Student: An arginine sits among the hydrophobic side chains of one strand of our target, a diguanylate cyclase. A 63-residue minibinder is modelled against that site.

Target sequence: MSAMSLSHYNLRADREKMALLKDFYCEFVGLKVGPRAALNSYGFWLYASDQAVLHLSEIRSGEQRQSELKTSFDHVAFNCVDSQAMQEKLQQAGIVYRLAEIPASEGFPTQQQIFFNDPLGNGIELNFV

Starting binder: VSKNTRFRVLLLTAIDSYGEELEYIVAFDAPRSATEAELVAIATRRAKRLDPDLDFVLKKILQ

Predicted complex (target, then binder):
Amino acid sequence: MSAMSLSHYNLRADREKMALLKDFYCEFVGLKVGPRAALNSYGFWLYASDQAVLHLSEIRSGEQRQSELKTSFDHVAFNCVDSQAMQEKLQQAGIVYRLAEIPASEGFPTQQQIFFNDPLGNGIELNFV
Amino acid sequence: VSKNTRFRVLLLTAIDSYGEELEYIVAFDAPRSATEAELVAIATRRAKRLDPDLDFVLKKILQ
């Protein structure tokens, strides 16, 4: 018995913040809005290739979520292409980011990484090989 | 004629993580007359939004 793969993760926000997240992940991660199952709730499914990897769901009435509280959850990473083009987008938008490189080692090619936050302070890593 | 220009400020952490310095890139518009100290202050404030507990030193300013 084992997990076969990661399916998706979920962010919950009100509609105004959800629109900011949707536009941000489409622009700066390259996800696309795509088909969503017939649900009674408001939300979006954002796709990398053919997989809805990020679900956005509306918060429920009376639901409270703390922003800026640090937990052990730090970030989500996406495999991407064309680091220079992404850096130009981030710079044009005035989004601060951290650039790192993991040198090649046995079984692991050189990786370039870009770290930044989404509009609600959730960490994003983009990986380039 | 232009009063503002686009700056790219590259900062390094003052504290070495993993034995390597981490590079932060901050881009913004500011007056052409802005001093190095003013540009570094803006860039540092913005880098602290990403990593509030780190100290930064200037690596380079590009236009």

How do they meet?

Tutor: The binder's second strand pairs with the backbone of target Y97 and L99, either side of that arginine, R98, while its helix rests near target F116. All structures and outcomes here are computed, not measured at the bench. Residues we mention from 70 upward are the target's, and lower ones are the binder's.

Student: The first round changes L to M at position 22, E to S at 23 and A to Q at 27. L22 lies against R98, E23 pairs with L99's backbone, and A27 touches Q91.

Tutor: Predicted affinity falls. Those contacts persist and Q27 adds a hydrogen bond to I95's backbone, while binder R6 loses its bonds to Q91 and Q92. The contacts don't single out a cause.

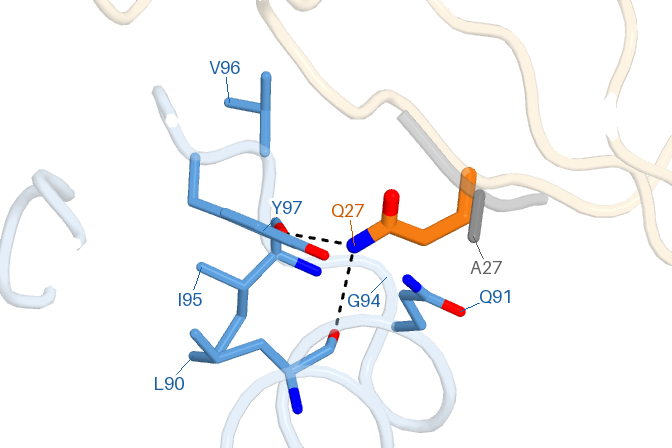
A to Q at position 27 near Q91 and I95, with the old side chain gray, the new orange and target residues blue. Only one of the repeated predictions is pictured each time, with dashes for its possible hydrogen bonds; the text goes by what most predictions agree on, which may be fewer bonds.

Student: Back on the starting design, what about S to G at position 17 and L to F at 50? S17 has no lasting contact, and L50, in the helix, nestles against V96, Y97 and F116.

Tutor: The prediction is about level, so neither is kept. F50 also reaches F115 and N117, but touching more surface apparently needn't mean a better fit.

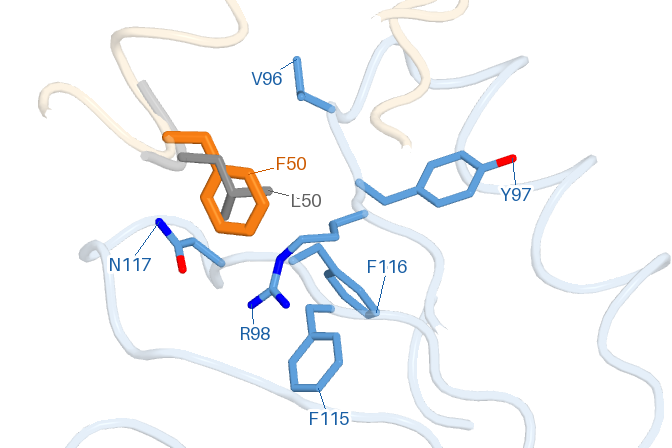
L to F at position 50, beside target V96, F115 and F116.

Student: Next are R to Q at position 8, E to A at 23 and I to T at 25. R8 hydrogen-bonds to Q91, E23 pairs with L99, and I25 pairs with Y97 while touching Q91, Y97 and L99.

Tutor: This underperforms in silico. Backbone pairing survives, but Q8 merely touches Q91, and T25's side chain reaches only Y97. The lost hydrogen bond or the reduced hydrophobic cover could be responsible.

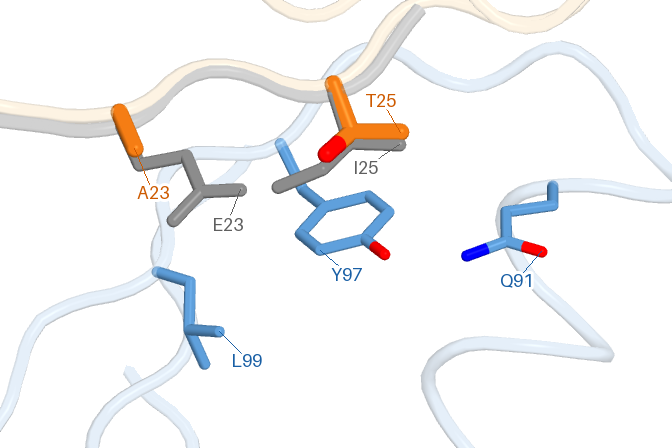
I to T at position 25 and E to A at 23, with target Q91, Y97 and L99.

Student: And Y to Q at position 24, with I to E at 25? Y24 leans on R98, next to I25's contact with Y97.

Tutor: Predicted affinity falls sharply, and no reliable bound arrangement emerges. Making the middle of the strand polar probably removes packing that supports the pairing.

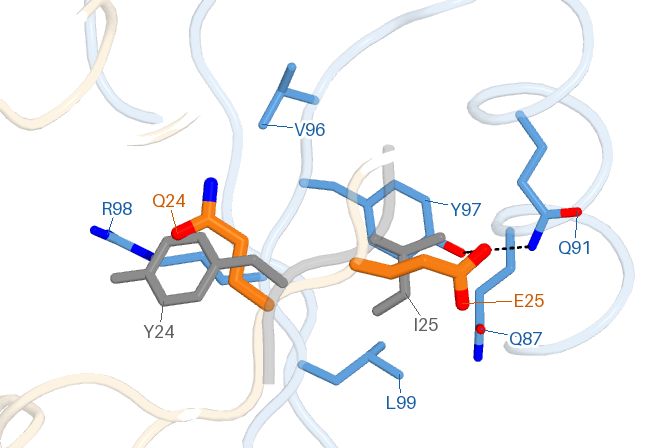
I to E at position 25 and Y to Q at 24, near target Q91, Y97 and R98.

Student: What about L to R at position 22 and A to M at 27, where the old residues touch R98 and Q91 respectively?

Tutor: That comes out ahead in the prediction and becomes the best design so far. M27 spreads across Q91, G94, I95 and Y97, and R22 lies against R98 despite their like charges. R6's backbone bonds disappear again, so they seem dispensable. Methionine's reach may help, but neither change is tested alone.

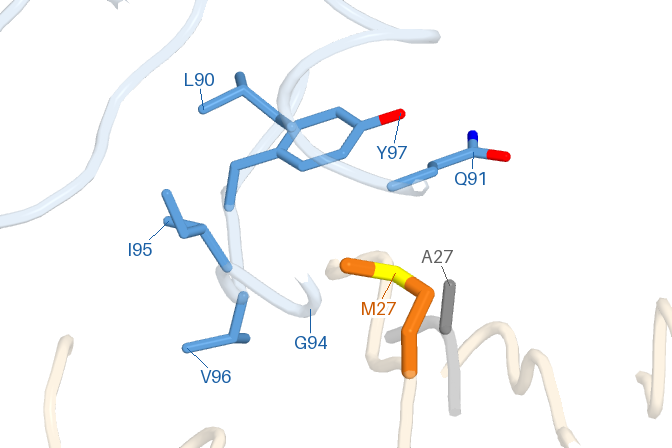
A to M at position 27, with target Q91, G94, I95 and Y97.

Student: With R22 and M27 carried forward, we have Y to L at position 24, R to V at 49 and P to L at 52. Y24 meets R98, R49 has a backbone hydrogen bond with N117, and P52 grazes K70.

Tutor: It underperforms badly in silico, with no dependable placement. Leucine may be a poor substitute for a flat ring against arginine, though the other changes could also contribute.

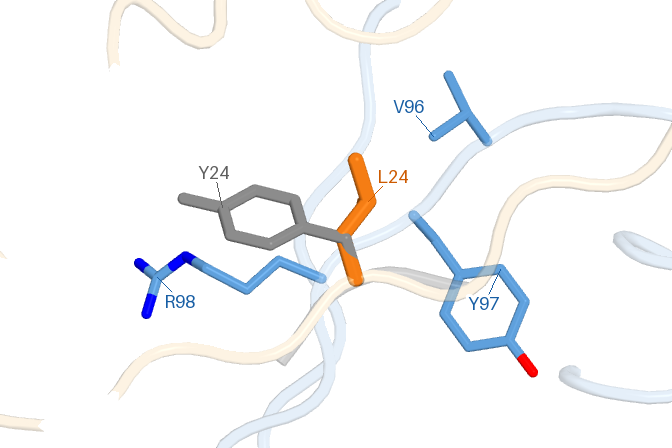
Y to L at position 24, overlaid on the earlier pose near target R98.

Student: Then V to I at position 9 and L to F at 50? V9 has no regular partner, and L50 now touches V96, Y97, F116 and N117.

Tutor: The pair comes out behind in the prediction. I9 brushes Q91, while F50 contacts R98, F115, F116 and N117. Its departure from V96 and Y97 may be the cost.

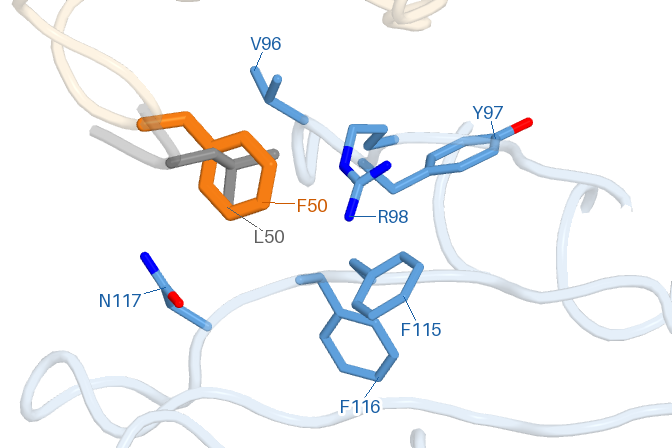
L to F at position 50, among target V96, Y97, R98 and F116.

Student: How about M to L at position 27, L to Y at 50 and P to V at 52? M27 covers the area around I95, L50 sits between V96 and F116, and P52 skims K70.

Tutor: Predicted affinity falls steeply, and the binder has no convincing position. Tyrosine's bulk and hydroxyl may fit poorly in leucine's place, but the blame can't be divided.

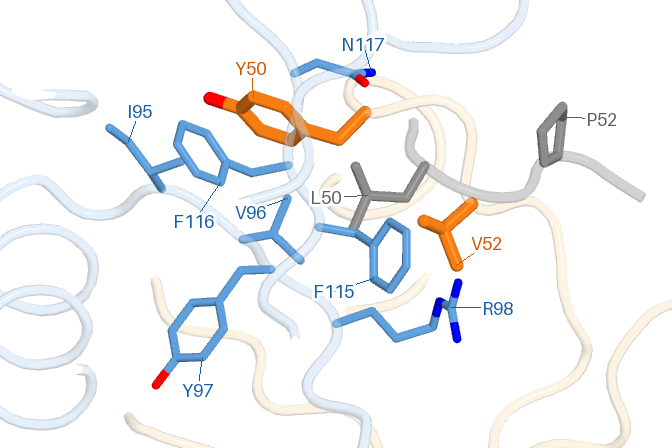
L to Y at position 50 and P to V at 52, overlaid on the earlier pose near target V96 and F116.

Student: Take R to K at position 46, which just reaches V96, with L to F at 50, which rests on the V96 and F116 patch.

Tutor: That lands far behind in the prediction. K46 has no stable contact, and F50 holds only F115, F116 and N117. Phenylalanine was tolerated when it still touched V96 and Y97, which suggests those contacts matter.

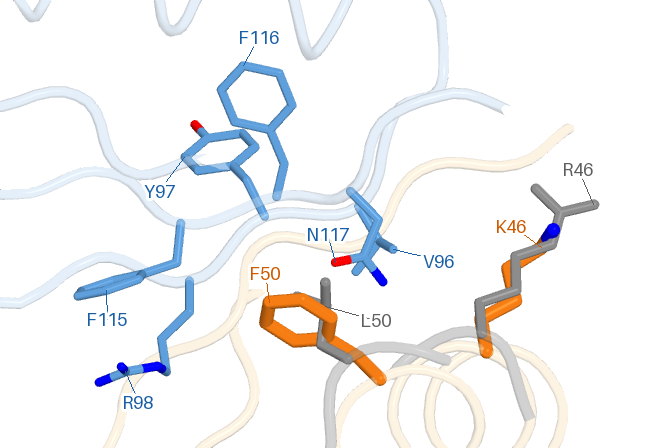
L to F at position 50 and R to K at 46, with target V96, Y97 and F116.

Student: What of E to T at position 23, D to N at 51 and P to Y at 52? E23 pairs with L99, while D51 and P52 lightly touch R98 and K70.

Tutor: There is a large fall in predicted affinity, and the complex is too uncertain to read. Losing proline's rigidity and aspartate's charge might unsettle the loop following L50.

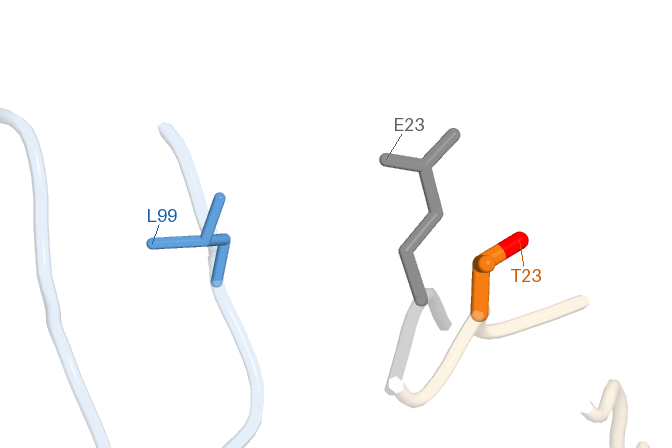
E to T at position 23, opposite target L99.

Student: Now Y to E at position 24, M to I at 27 and L to R at 50. Their contacts include R98, I95 and F116, respectively.

Tutor: The variant underperforms severely in silico, without a credible docking. Arginine probably suits the hydrophobic patch poorly, and offering R98 an opposite charge doesn't rescue the combination.

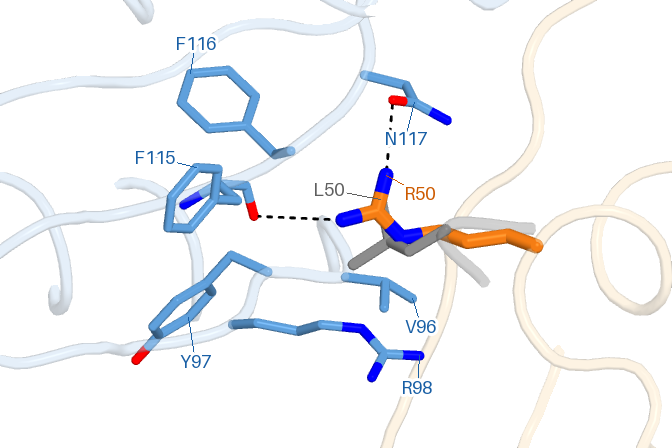
L to R at position 50, near target V96, Y97 and F116.

Student: And Y to L at position 24 with A to M at 47? Y24 rests on R98, and A47 hardly reaches V96.

Tutor: It comes out far behind in the prediction, its placement unresolved. The missing ring is again a suspect, though methionine could also crowd the helix.

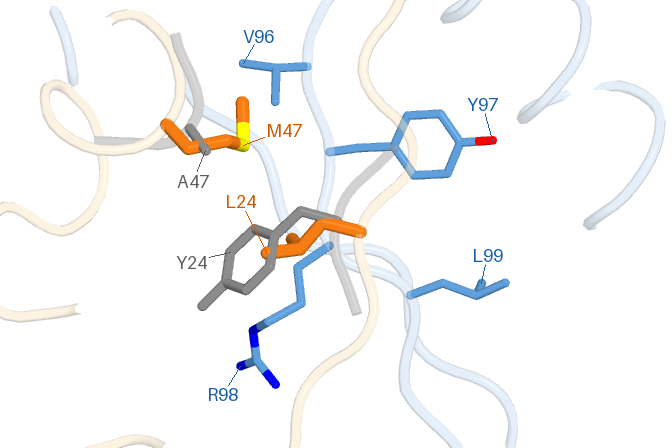
Y to L at position 24 and A to M at 47, overlaid on the earlier pose by target V96 and R98.

Student: Suppose we change E to T at position 23 and Y to D at 24, the partners of L99 and R98.

Tutor: Predicted affinity falls a long way, leaving no trustworthy contacts. Short, charged aspartate likely can't replace tyrosine's broad face, and it is a poor strand former.

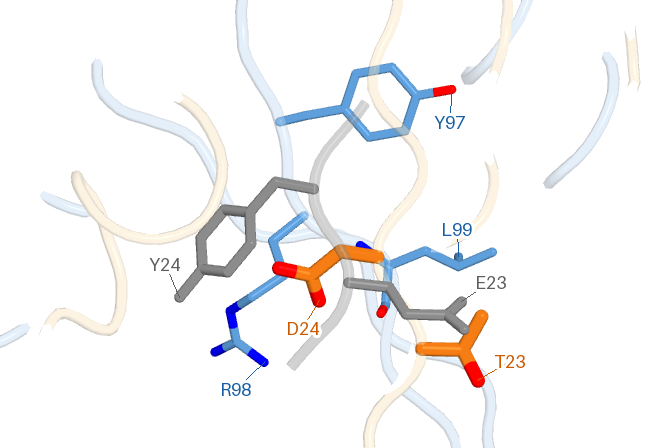
E to T at position 23 and Y to D at 24, facing target R98 and L99.

Student: What about E to K at position 23, M to A at 27 and R to K at 46? E23 pairs with L99, M27 touches Q91, G94, I95 and Y97, and R46 grazes V96.

Tutor: Predicted affinity rises greatly, making this the best design so far. K23 keeps the pairing, K46 still grazes V96, and A27 touches only Q91, while binder F7 now settles against Q91 and Q92. Alanine may leave room for the first strand to approach. However, the starting design has A27 without that contact, so the other changes may matter too.

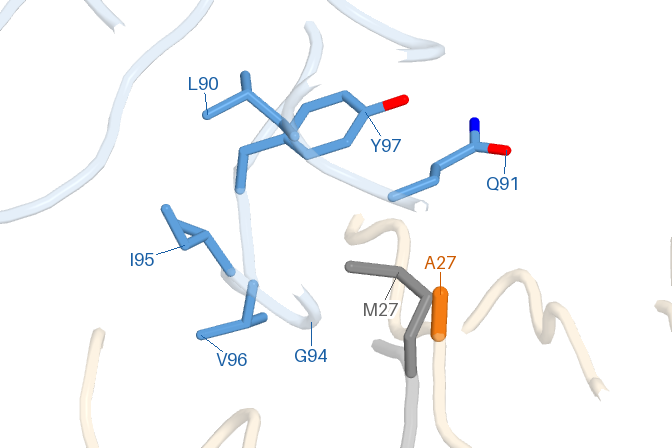
M to A at position 27, near target Q91, I95 and Y97.

Student: Keeping those three, we change Y to E at position 24 and A to I at 27, which face R98 and Q91.

Tutor: This underperforms heavily in silico and yields no clear binding mode. Losing the ring, crowding Q91 with a branched side chain, or both could explain it.

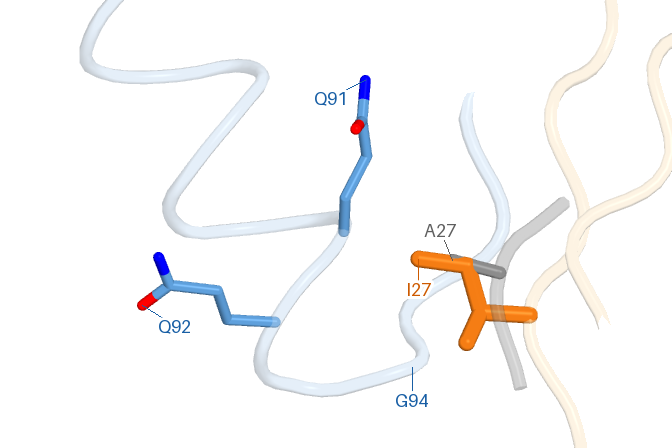
A to I at position 27, beside target Q91, Q92 and G94.

Student: Then K to Y at position 23 and A to M at 27? K23 pairs with L99, and A27 touches Q91.

Tutor: They finish far behind in the prediction. Y23 keeps the pairing, M27 regains its wider contacts and R49 bonds to N117 again, but F7 leaves Q91 and Q92. Methionine belonged to an earlier gain, so any cost probably depends on context, perhaps on displacing F7. Losing lysine may also count.

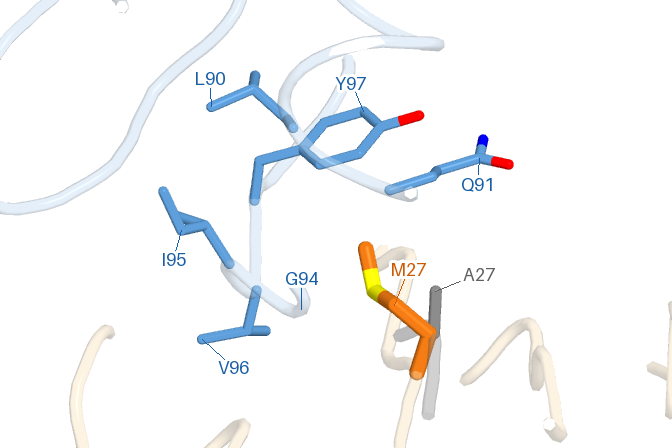
A to M at position 27, against target Q91, G94, I95 and Y97.

Student: Consider K to M at position 23, K to Y at 46 and L to A at 50. K23 pairs with L99, K46 skims V96, and L50 contacts V96, Y97, R98, F116 and N117.

Tutor: Predicted affinity falls sharply. M23 and Y46 preserve the old contacts, but A50 only brushes V96. Leaving leucine's patch uncovered is the likeliest cause.

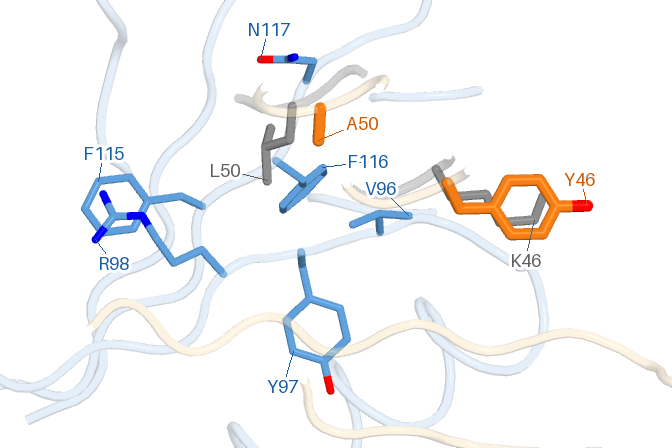
L to A at position 50 and K to Y at 46, with target V96, R98 and F116.

Student: What happens with V to W at position 26 and L to E at 50? V26 only just meets V96, and L50 covers that same patch.

Tutor: The design underperforms by a wide margin in silico, with no settled pose. Burying glutamate is probably costly, and tryptophan may be too bulky.

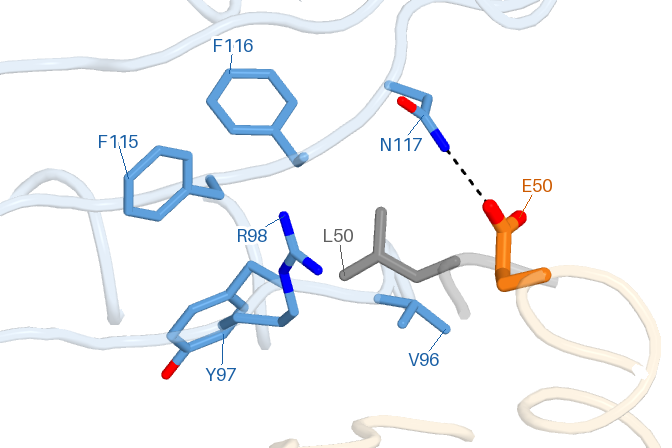
L to E at position 50, near target V96, Y97 and F116.

Student: And V to S at position 9, K to L at 23 and V to Y at 26? The valines lightly touch Q91 and V96, and K23 pairs with L99.

Tutor: That comes out far behind in the prediction, and the binder can't be placed with confidence. Such light contacts don't explain it, though the valines may support the binder's own sheet.

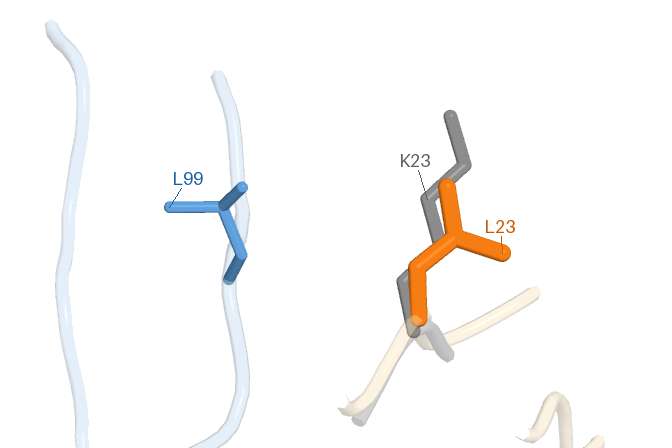
K to L at position 23, overlaid on the earlier pose beside target L99.

Student: Which design is best overall?

Tutor: The one from round fourteen, which far outperforms the start in silico. It carries L to R at position 22, E to K at 23 and R to K at 46, with position 27 back at alanine.

Final binder: VSKNTRFRVLLLTAIDSYGEERKYIVAFDAPRSATEAELVAIATRKAKRLDPDLDFVLKKILQ

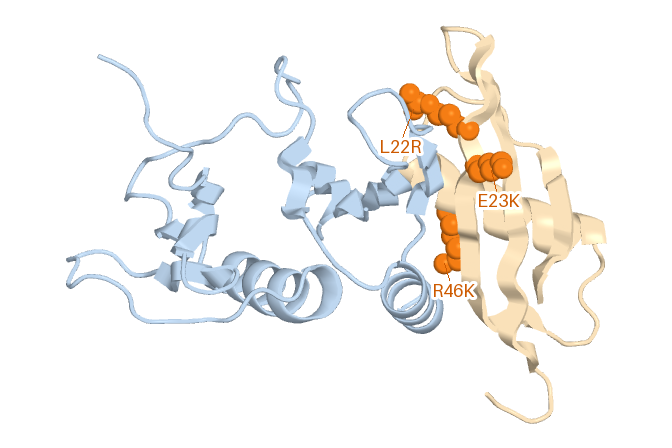
The final complex, with the target pale blue, the binder pale orange and side chains that differ from the start as orange spheres.

Student: So what does this target want from a binder?

Tutor: The predictions favor a strand that pairs with target L99 and Y97 through the backbone of binder positions 23 and 25. Along it they favor tyrosine at 24 against R98 and hydrophobic isoleucine at 25 over Q91 and Y97. From the helix, leucine at 50 spans V96, Y97 and F116. The best combination also has a small alanine at 27, F7 against Q91 and Q92, and positive side chains at 22, 23 and 46, though the contacts don't explain any benefit from those charges.

They argue against removing the ring at 24, making 25 polar, or putting a tiny or charged residue at 50, where even phenylalanine is neutral at best. Since every round combines changes, each of these preferences remains an inference.